Nanobody swaps against a bacterial DUF503 domain-containing protein

The starting design is a 120-residue nanobody that lays its CDR3 loop along a strand of the target, a bacterial DUF503 domain-containing protein. Nothing here is measured: all structures and binding effects are computational predictions.

Target sequence: MVVGVATARLFIRASRSLKEKRRVLQSLKERLRKRFNISVAEVGAQDNHQVAELGLATVSWSRGTVEKTLEAVRCFLERQPQAALSALQWECL

Starting nanobody: QVQLQESGGGLVQPGGSLRLSCAASGSSLNIYIMGWYRQTPGNQRELVATINDNGYIDYADSLKGRFTISRENAENTVYLQMNSLKPEDTAIYYCKYSLIIRRGVYLAYWGQGTQVTVSS

A model of the two together, with the target as the first chain:
Amino acid sequence: MVVGVATARLFIRASRSLKEKRRVLQSLKERLRKRFNISVAEVGAQDNHQVAELGLATVSWSRGTVEKTLEAVRCFLERQPQAALSALQWECL
Amino acid sequence: QVQLQESGGGLVQPGGSLRLSCAASGSSLNIYIMGWYRQTPGNQRELVATINDNGYIDYADSLKGRFTISRENAENTVYLQMNSLKPEDTAIYYCKYSLIIRRGVYLAYWGQGTQVTVSS
Repeated sequence: MVVGVATARLFIRASRSLKEKRRVLQSLKERLRKRFNISVAEVGAQDNHQVAELGLATVSWSRGTVEKTLEAVRCFLERQPQAALSALQWECL
Repeated sequence: QVQLQESGGGLVQPGGSLRLSCAASGSSLNIYIMGWYRQTPGNQRELVATINDNGYIDYADSLKGRFTISRENAENTVYLQMNSLKPEDTAIYYCKYSLIIRRGVYLAYWGQGTQVTVSS
């Protein structure tokens, strides 16, 4: 069993309030869960309406599968119209 | 350390054109996305256009047809051709490069911004 973890920092492009940020993030988290075998939660920057920090985790039988999932998540986050990826770090446990 | 340097901004009349460029300083950079954003006073930084290392291009819907993004891979340079400029295009334009620092570590870098002013 291999566990992969990641932290992603996002700039929320059109957010003018925490309410707008929450709406963008809820939609993004739902799409991430639907598309990938991951758990995702907001883990920081809760008081900043322009910045989001997401924590992600995935489990698989192999390191290769975990790394492939996390790289696919990065590519997906780079293509989002409402958020710009500022940083992503992942590792296998 | 990576630094981005924008150029090509300035004052232009409505209907005019400008070409912005952005170059990355640094050796052995693994850049996978280059892009342009803009910011007016009191507003958020908004997407203008991006281009991926696989050639995929994305434009903001409101700017489609007037702006063209292109890249020169040998020089780590991205361009923004802006035509038919309007007063509402007045903003600070920033380039953003997304880099692979190493496997599992990805960072974006921003330029300092270049002012584009379309006089009314």

Numbering is sequential along each chain, with no antibody scheme applied. In CDR3, Gly104, Tyr106 and Ala108 pair backbone to backbone with the target's Trp90, Leu88 and Ser86, respectively. Beside that strand runs a charged target helix, whose Glu67 forms a salt bridge with binder Arg103, whose Glu71 hydrogen-bonds to binder Tyr106, and whose Arg74 and Glu78 meet Tyr32 of CDR1. Framework residues Tyr37, Gln44 and Arg45 rest against the target's stretch from Phe11 to Ser15. Each mutant is made from, and compared with, the best design so far, called the template.

The first mutant carries I100R in CDR3, where Ile100 has no steady contact with the target. The swap is predicted to strengthen binding, and this mutant becomes the template. Arg100 ends up near the target's Arg74. Like charges ordinarily repel, so the contacts do not explain the gain.

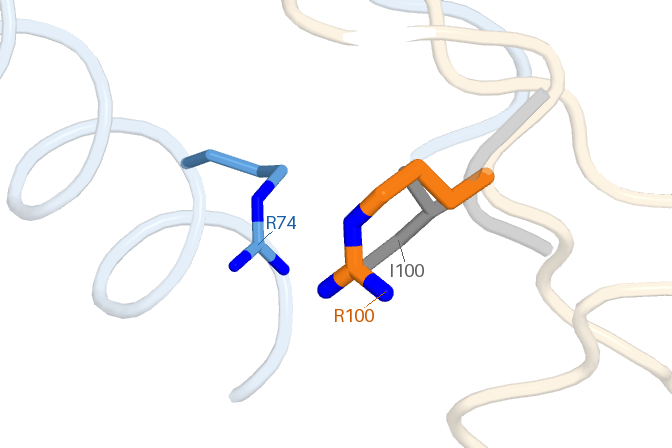
I100R beside target Arg74, with the old side chain in gray, the new one in orange and the target in blue. These views use one predicted model apiece and draw its polar contacts as dashes; the text follows the consensus of the predictions, so the two can differ.

The next mutant combines I33N in CDR1 with Y56E in CDR2. Ile33 rests against the target's Glu78, while Tyr56 has no consistent partner. Together the swaps are expected to enhance affinity, and both join the template. Asn33 only grazes Glu78 and Glu56 makes no steady contact, but binder Ser98 gains a hydrogen bond to Glu78. More polar surroundings may suit that carboxylate, though neither swap can be credited separately.

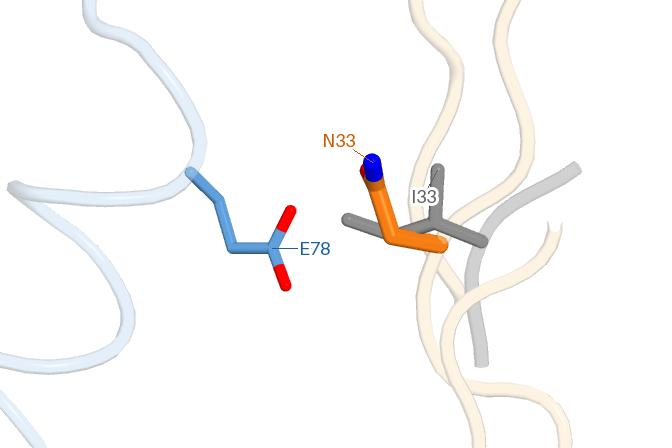
I33N with the target's Glu78.

G104I puts a branched side chain on the CDR3 glycine whose backbone pairs with target Trp90. This is predicted to weaken binding greatly, and the template stays as it is. The mutant cannot be placed on the target with confidence. The loop may need backbone angles that come easily only to glycine.

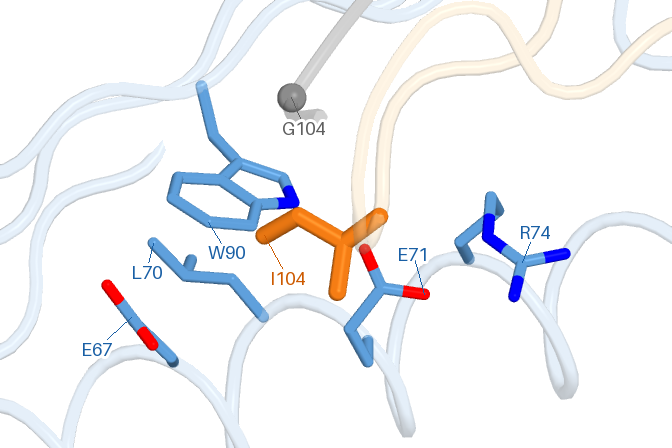
G104I laid onto the template's pose, with target Glu67, Leu70, Glu71, Arg74 and Trp90.

Y106I replaces a CDR3 tyrosine that hydrogen-bonds to target Glu71, lies against Glu71, Arg74 and Leu88, and pairs with the Leu88 backbone. Affinity is expected to fall sharply, so the swap is dropped. No reliable bound arrangement emerges. Isoleucine is shorter and has neither ring nor hydroxyl, so it probably cannot bridge the target's strand and helix as tyrosine does.

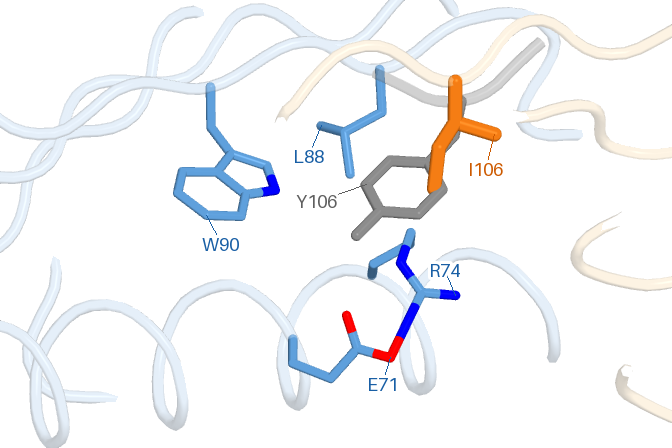
Y106I among target Glu71, Arg74, Leu88 and Trp90.

Y106K and A108H come together, changing the same tyrosine and the CDR3 alanine that touches target Ser86 and pairs with its backbone. The combination is predicted to be severely damaging and is not kept. The binding geometry is uncertain. Lysine could be repelled by target Arg74 and histidine could crowd the paired strands, but their effects cannot be separated.

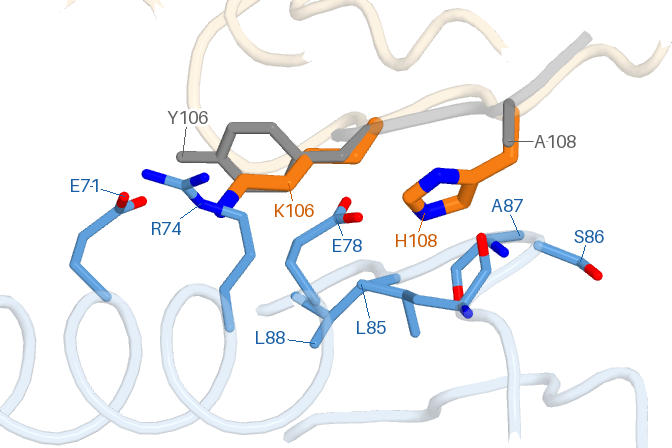
Y106K and A108H laid onto the template's pose, with target residues including Glu71, Arg74, Ser86 and Leu88.

S98P alters the CDR3 serine that now hydrogen-bonds to target Glu78. The prediction is much weaker binding, and Ser98 stays. There is no trustworthy complex to inspect. Proline removes the hydroxyl and restricts the backbone, and either change could unsettle the base of the loop.

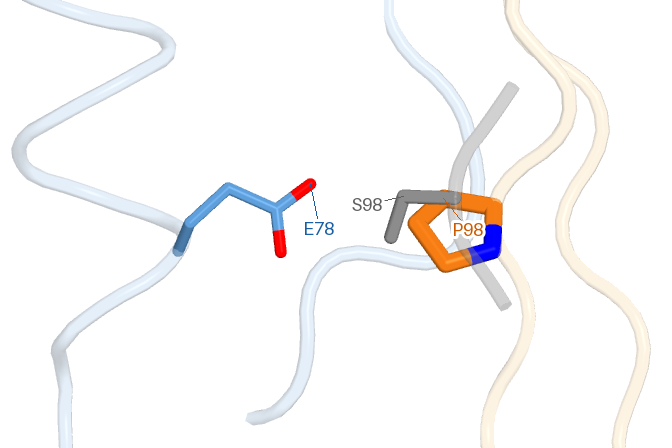
S98P laid onto the template's pose, next to target Glu78.

With G104Y, an aromatic ring goes onto the binder glycine paired with target Trp90. The swap is expected to reduce affinity greatly and is set aside. The nanobody finds no well-defined position. Although tyrosine can stack on tryptophan, any such benefit seems outweighed by losing glycine's small size or flexibility.

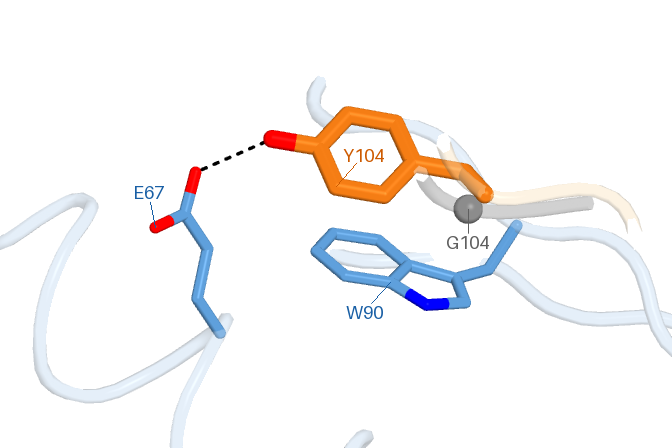
G104Y with target Glu67 and Trp90.

Another mutant joins S98F with G104N, at the binder's links to the target's Glu78 side chain and Trp90 backbone. It is predicted to be strongly damaging, leaving the template unchanged. Phe98 lies against target Arg74, Glu78, Leu85 and Ser86, while Asn104 keeps the backbone pairing and adds hydrogen bonding and packing with Trp90. Binder Gln44 and Glu56 pick up target Gln50 and Arg79, respectively. However, Glu78 loses its contacts with binder Tyr32 and its salt bridge to binder Lys96. Stripping a carboxylate of polar partners may be costly, though either swap could account for the result.

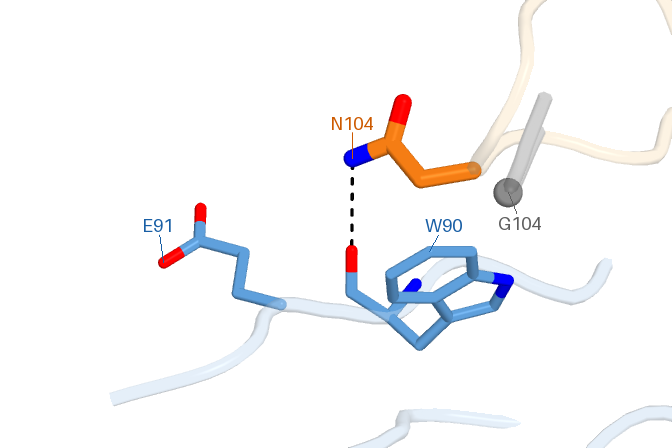
The G104N swap of this mutant, with target Trp90 and Glu91.

A108L enlarges the CDR3 alanine that sits against target Ser86 and pairs with its backbone. A large loss of affinity is expected, so alanine is retained. Leu108 keeps the pairing and reaches target Glu78 and Leu85, but the nanobody shifts. Its Tyr32 no longer packs against Glu78, its Arg45 leaves target Phe11, and its Lys96 loses a hydrogen bond to the Leu85 backbone. The added bulk seems to lever other parts of the interface apart.

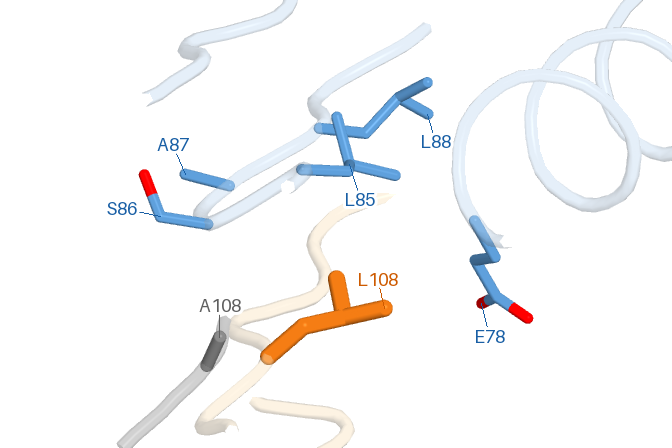
A108L with target Glu78 and Leu85 through Leu88.

Y106R and L107R replace the CDR3 tyrosine spanning target Glu71, Arg74 and Leu88, and the leucine resting on target Ala87. This pair is predicted to weaken binding drastically and is discarded. No dependable placement is found. Putting flexible, positive side chains near Arg74 in place of a ring and a nonpolar contact is a plausible cause, with each swap's share unknown.

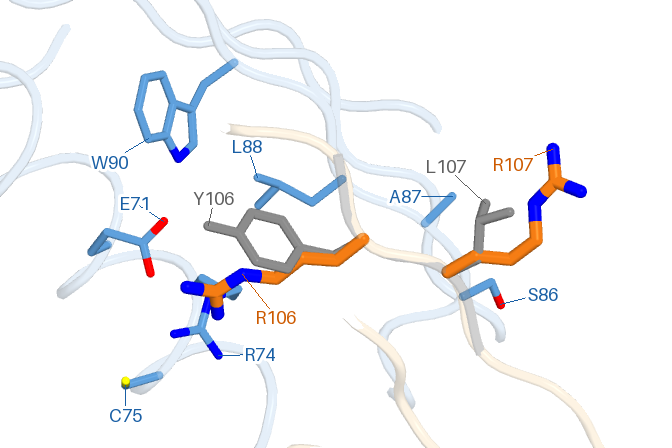
Y106R and L107R laid onto the template's pose, with target residues including Glu71, Arg74, Ala87 and Leu88.

Y106V puts a small branched residue where the binder's tyrosine meets target Glu71, Arg74 and Leu88. Predicted binding is far weaker, and the template keeps tyrosine. As with isoleucine, the complex is poorly defined, which suggests that hydrophobicity and a preference for strands are not enough here.

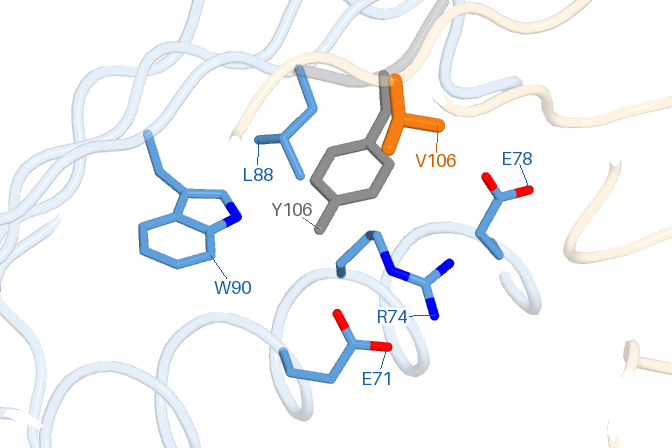
Y106V among target Glu71, Arg74, Glu78, Leu88 and Trp90.

S98D exchanges the binder hydroxyl bonded to target Glu78 for a carboxylate. The swap is predicted to be highly damaging and goes no further. Its contacts cannot be read with confidence. Aspartate would probably repel Glu78 and, like proline and phenylalanine, it cannot ordinarily donate the hydrogen bond that serine does.

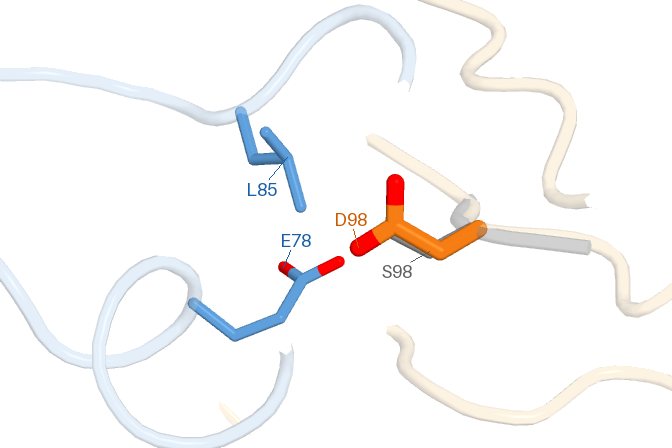
S98D laid onto the template's pose, with target Glu78 and Leu85.

R100H and Y106F change the CDR3 arginine near target Arg74 and remove the tyrosine hydroxyl at target Glu71. The mutant is expected to reduce affinity steeply and is not adopted. His100 only brushes Glu71 and Arg74. Phe106 still pairs with the target's Leu88 backbone but now lies against its Arg74, Glu78 and Leu85. The nanobody moves: its Gln39 and Trp110 gain hydrogen bonds to the backbone of target Pro81 and Leu85, while its Tyr32 loses Arg74 and Glu78. The hydroxyl may hold the ring in position, but the accompanying loss of Arg100 leaves that unproven.

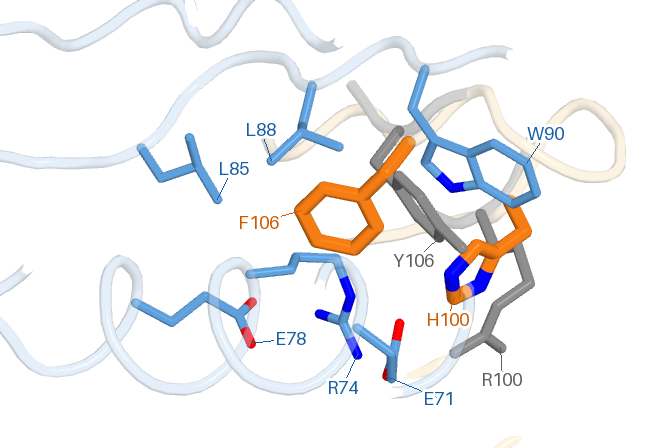
Y106F and R100H with target residues including Glu71, Arg74, Glu78 and Leu88.

G104N is now made alone, at the binder glycine paired with target Trp90. It is predicted to weaken binding greatly, so glycine remains. Asn104 preserves the pairing, adds a hydrogen bond to the Trp90 backbone and packs against that residue. Meanwhile binder Tyr106 loses its packing on target Glu71, and binder Arg100 moves away from target Arg74. Fitting a side chain here may distort the loop at a cost the new contacts do not repay.

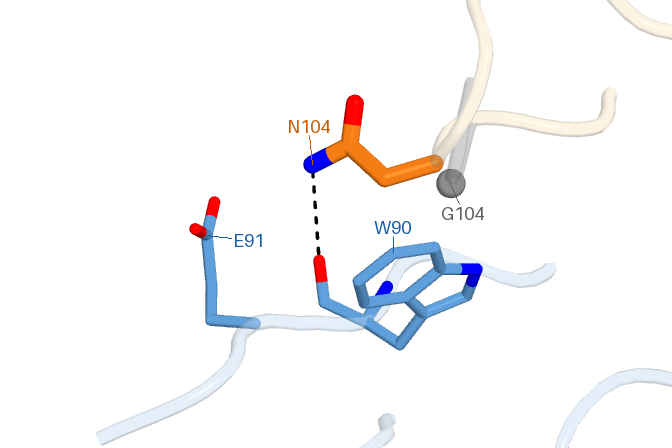
G104N alone, with target Trp90 and Glu91.

G104D places a short acidic side chain at the same binder position opposite target Trp90. Expected affinity is much reduced, and the swap is rejected. No convincing bound position results. Repulsion from target Glu67 or Glu71 could contribute, but neutral replacements also fare badly, pointing to the loss of glycine itself.

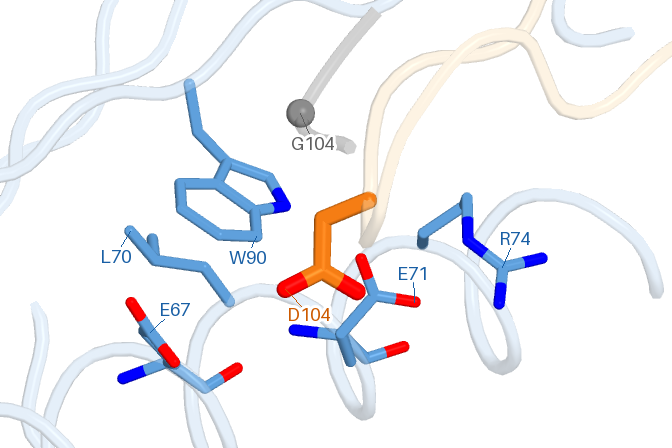
G104D laid onto the template's pose, with target Glu67, Leu70, Glu71, Arg74 and Trp90.

G104P brings proline to the binder's backbone link with target Trp90. This is predicted to be very damaging, and the template stands. The mutant's placement is unresolved. Proline lacks a backbone NH and allows few conformations, so it probably cannot reproduce glycine's pairing geometry.

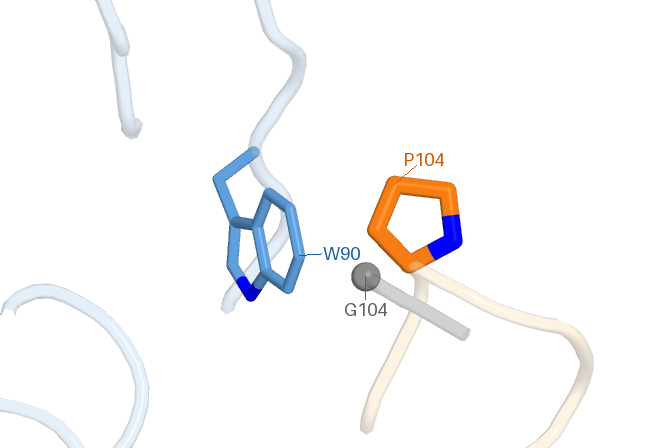
G104P beside target Trp90.

D58A trims a CDR2 aspartate that makes only glancing contact with target Arg79. The swap is predicted to be advantageous and enters the template. Ala58 settles against Arg79, and binder Asn33 now packs and hydrogen-bonds with target Glu78. The aspartate formed no steady salt bridge, so a small neutral residue, which sheds water more easily, may let this face sit closer.

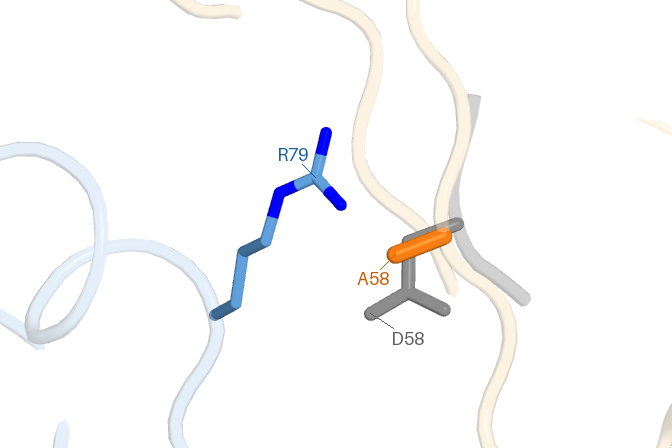
D58A with target Arg79.

G104E and Y106P together replace the CDR3 residues paired with target Trp90 and Leu88, including the ring that reaches Glu71 and Arg74. Binding is predicted to weaken severely, and neither swap is kept. No credible complex is obtained. Proline would likely interrupt the strand pairing, while glutamate takes away glycine's freedom; either might suffice.

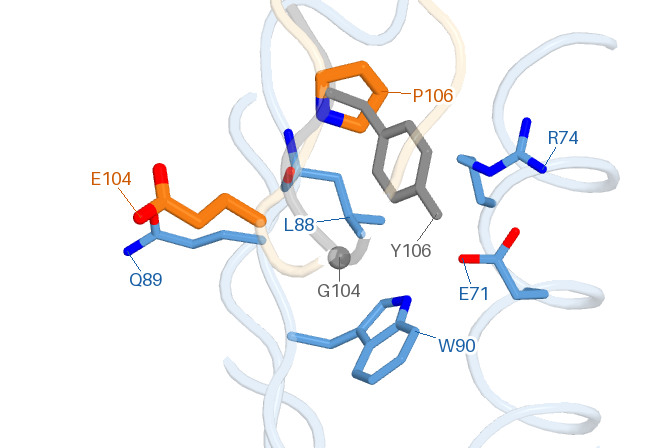
Y106P and G104E laid onto the template's pose, with target Glu71, Arg74, Leu88, Gln89 and Trp90.

The best design overall carries I33N, Y56E, D58A and I100R. It is predicted to bind far more strongly than the starting design, and its interface is modelled with confidence.

Final nanobody: QVQLQESGGGLVQPGGSLRLSCAASGSSLNIYNMGWYRQTPGNQRELVATINDNGEIAYADSLKGRFTISRENAENTVYLQMNSLKPEDTAIYYCKYSLRIRRGVYLAYWGQGTQVTVSS

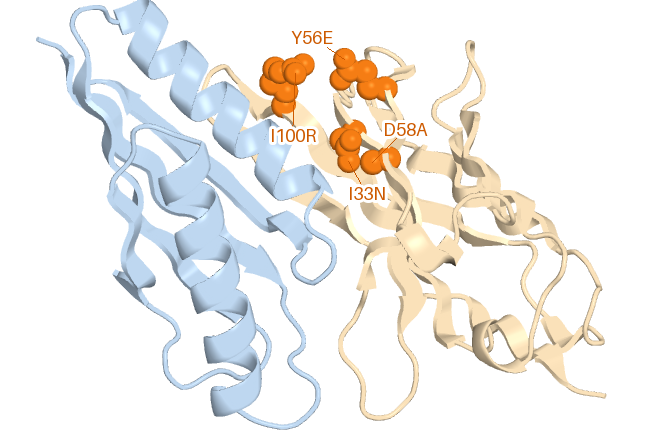
The final complex, with the target in pale blue, the binder in pale orange and side chains that differ from the start as orange spheres.

Against this target, the predictions favor a CDR3 that pairs undisturbed with the strand from Ser86 to Trp90. Binder position 104 is best as glycine, even when a replacement adds contacts. Position 106 favors tyrosine, whose ring lies between the target's strand and helix and whose hydroxyl reaches Glu71. Position 108 favors the small alanine. Between them, Leu107 covers target Ala87, and nearby Arg103 holds target Glu67, though neither is varied alone.

Around the target's Glu78, the predictions favor polar partners: binder Tyr32, Asn33 and Ser98 supply hydrogen bonds, and Lys96 a salt bridge. At the target's Arg79, alanine is preferred to aspartate at binder position 58, with framework Leu47 packing alongside. Binder Glu56 also forms a salt bridge to Arg79 in the final complex, although its separate worth is unknown. Arginine is preferred to isoleucine at binder position 100, for reasons the contacts leave open.

The predictions argue against any side chain tried at binder position 104, branched aliphatic residues at 106, added bulk at 108, and proline or an acid at 98. They favor leaving the paired strand alone and adjusting the loosely engaged positions around it, judging each new contact by what it displaces elsewhere.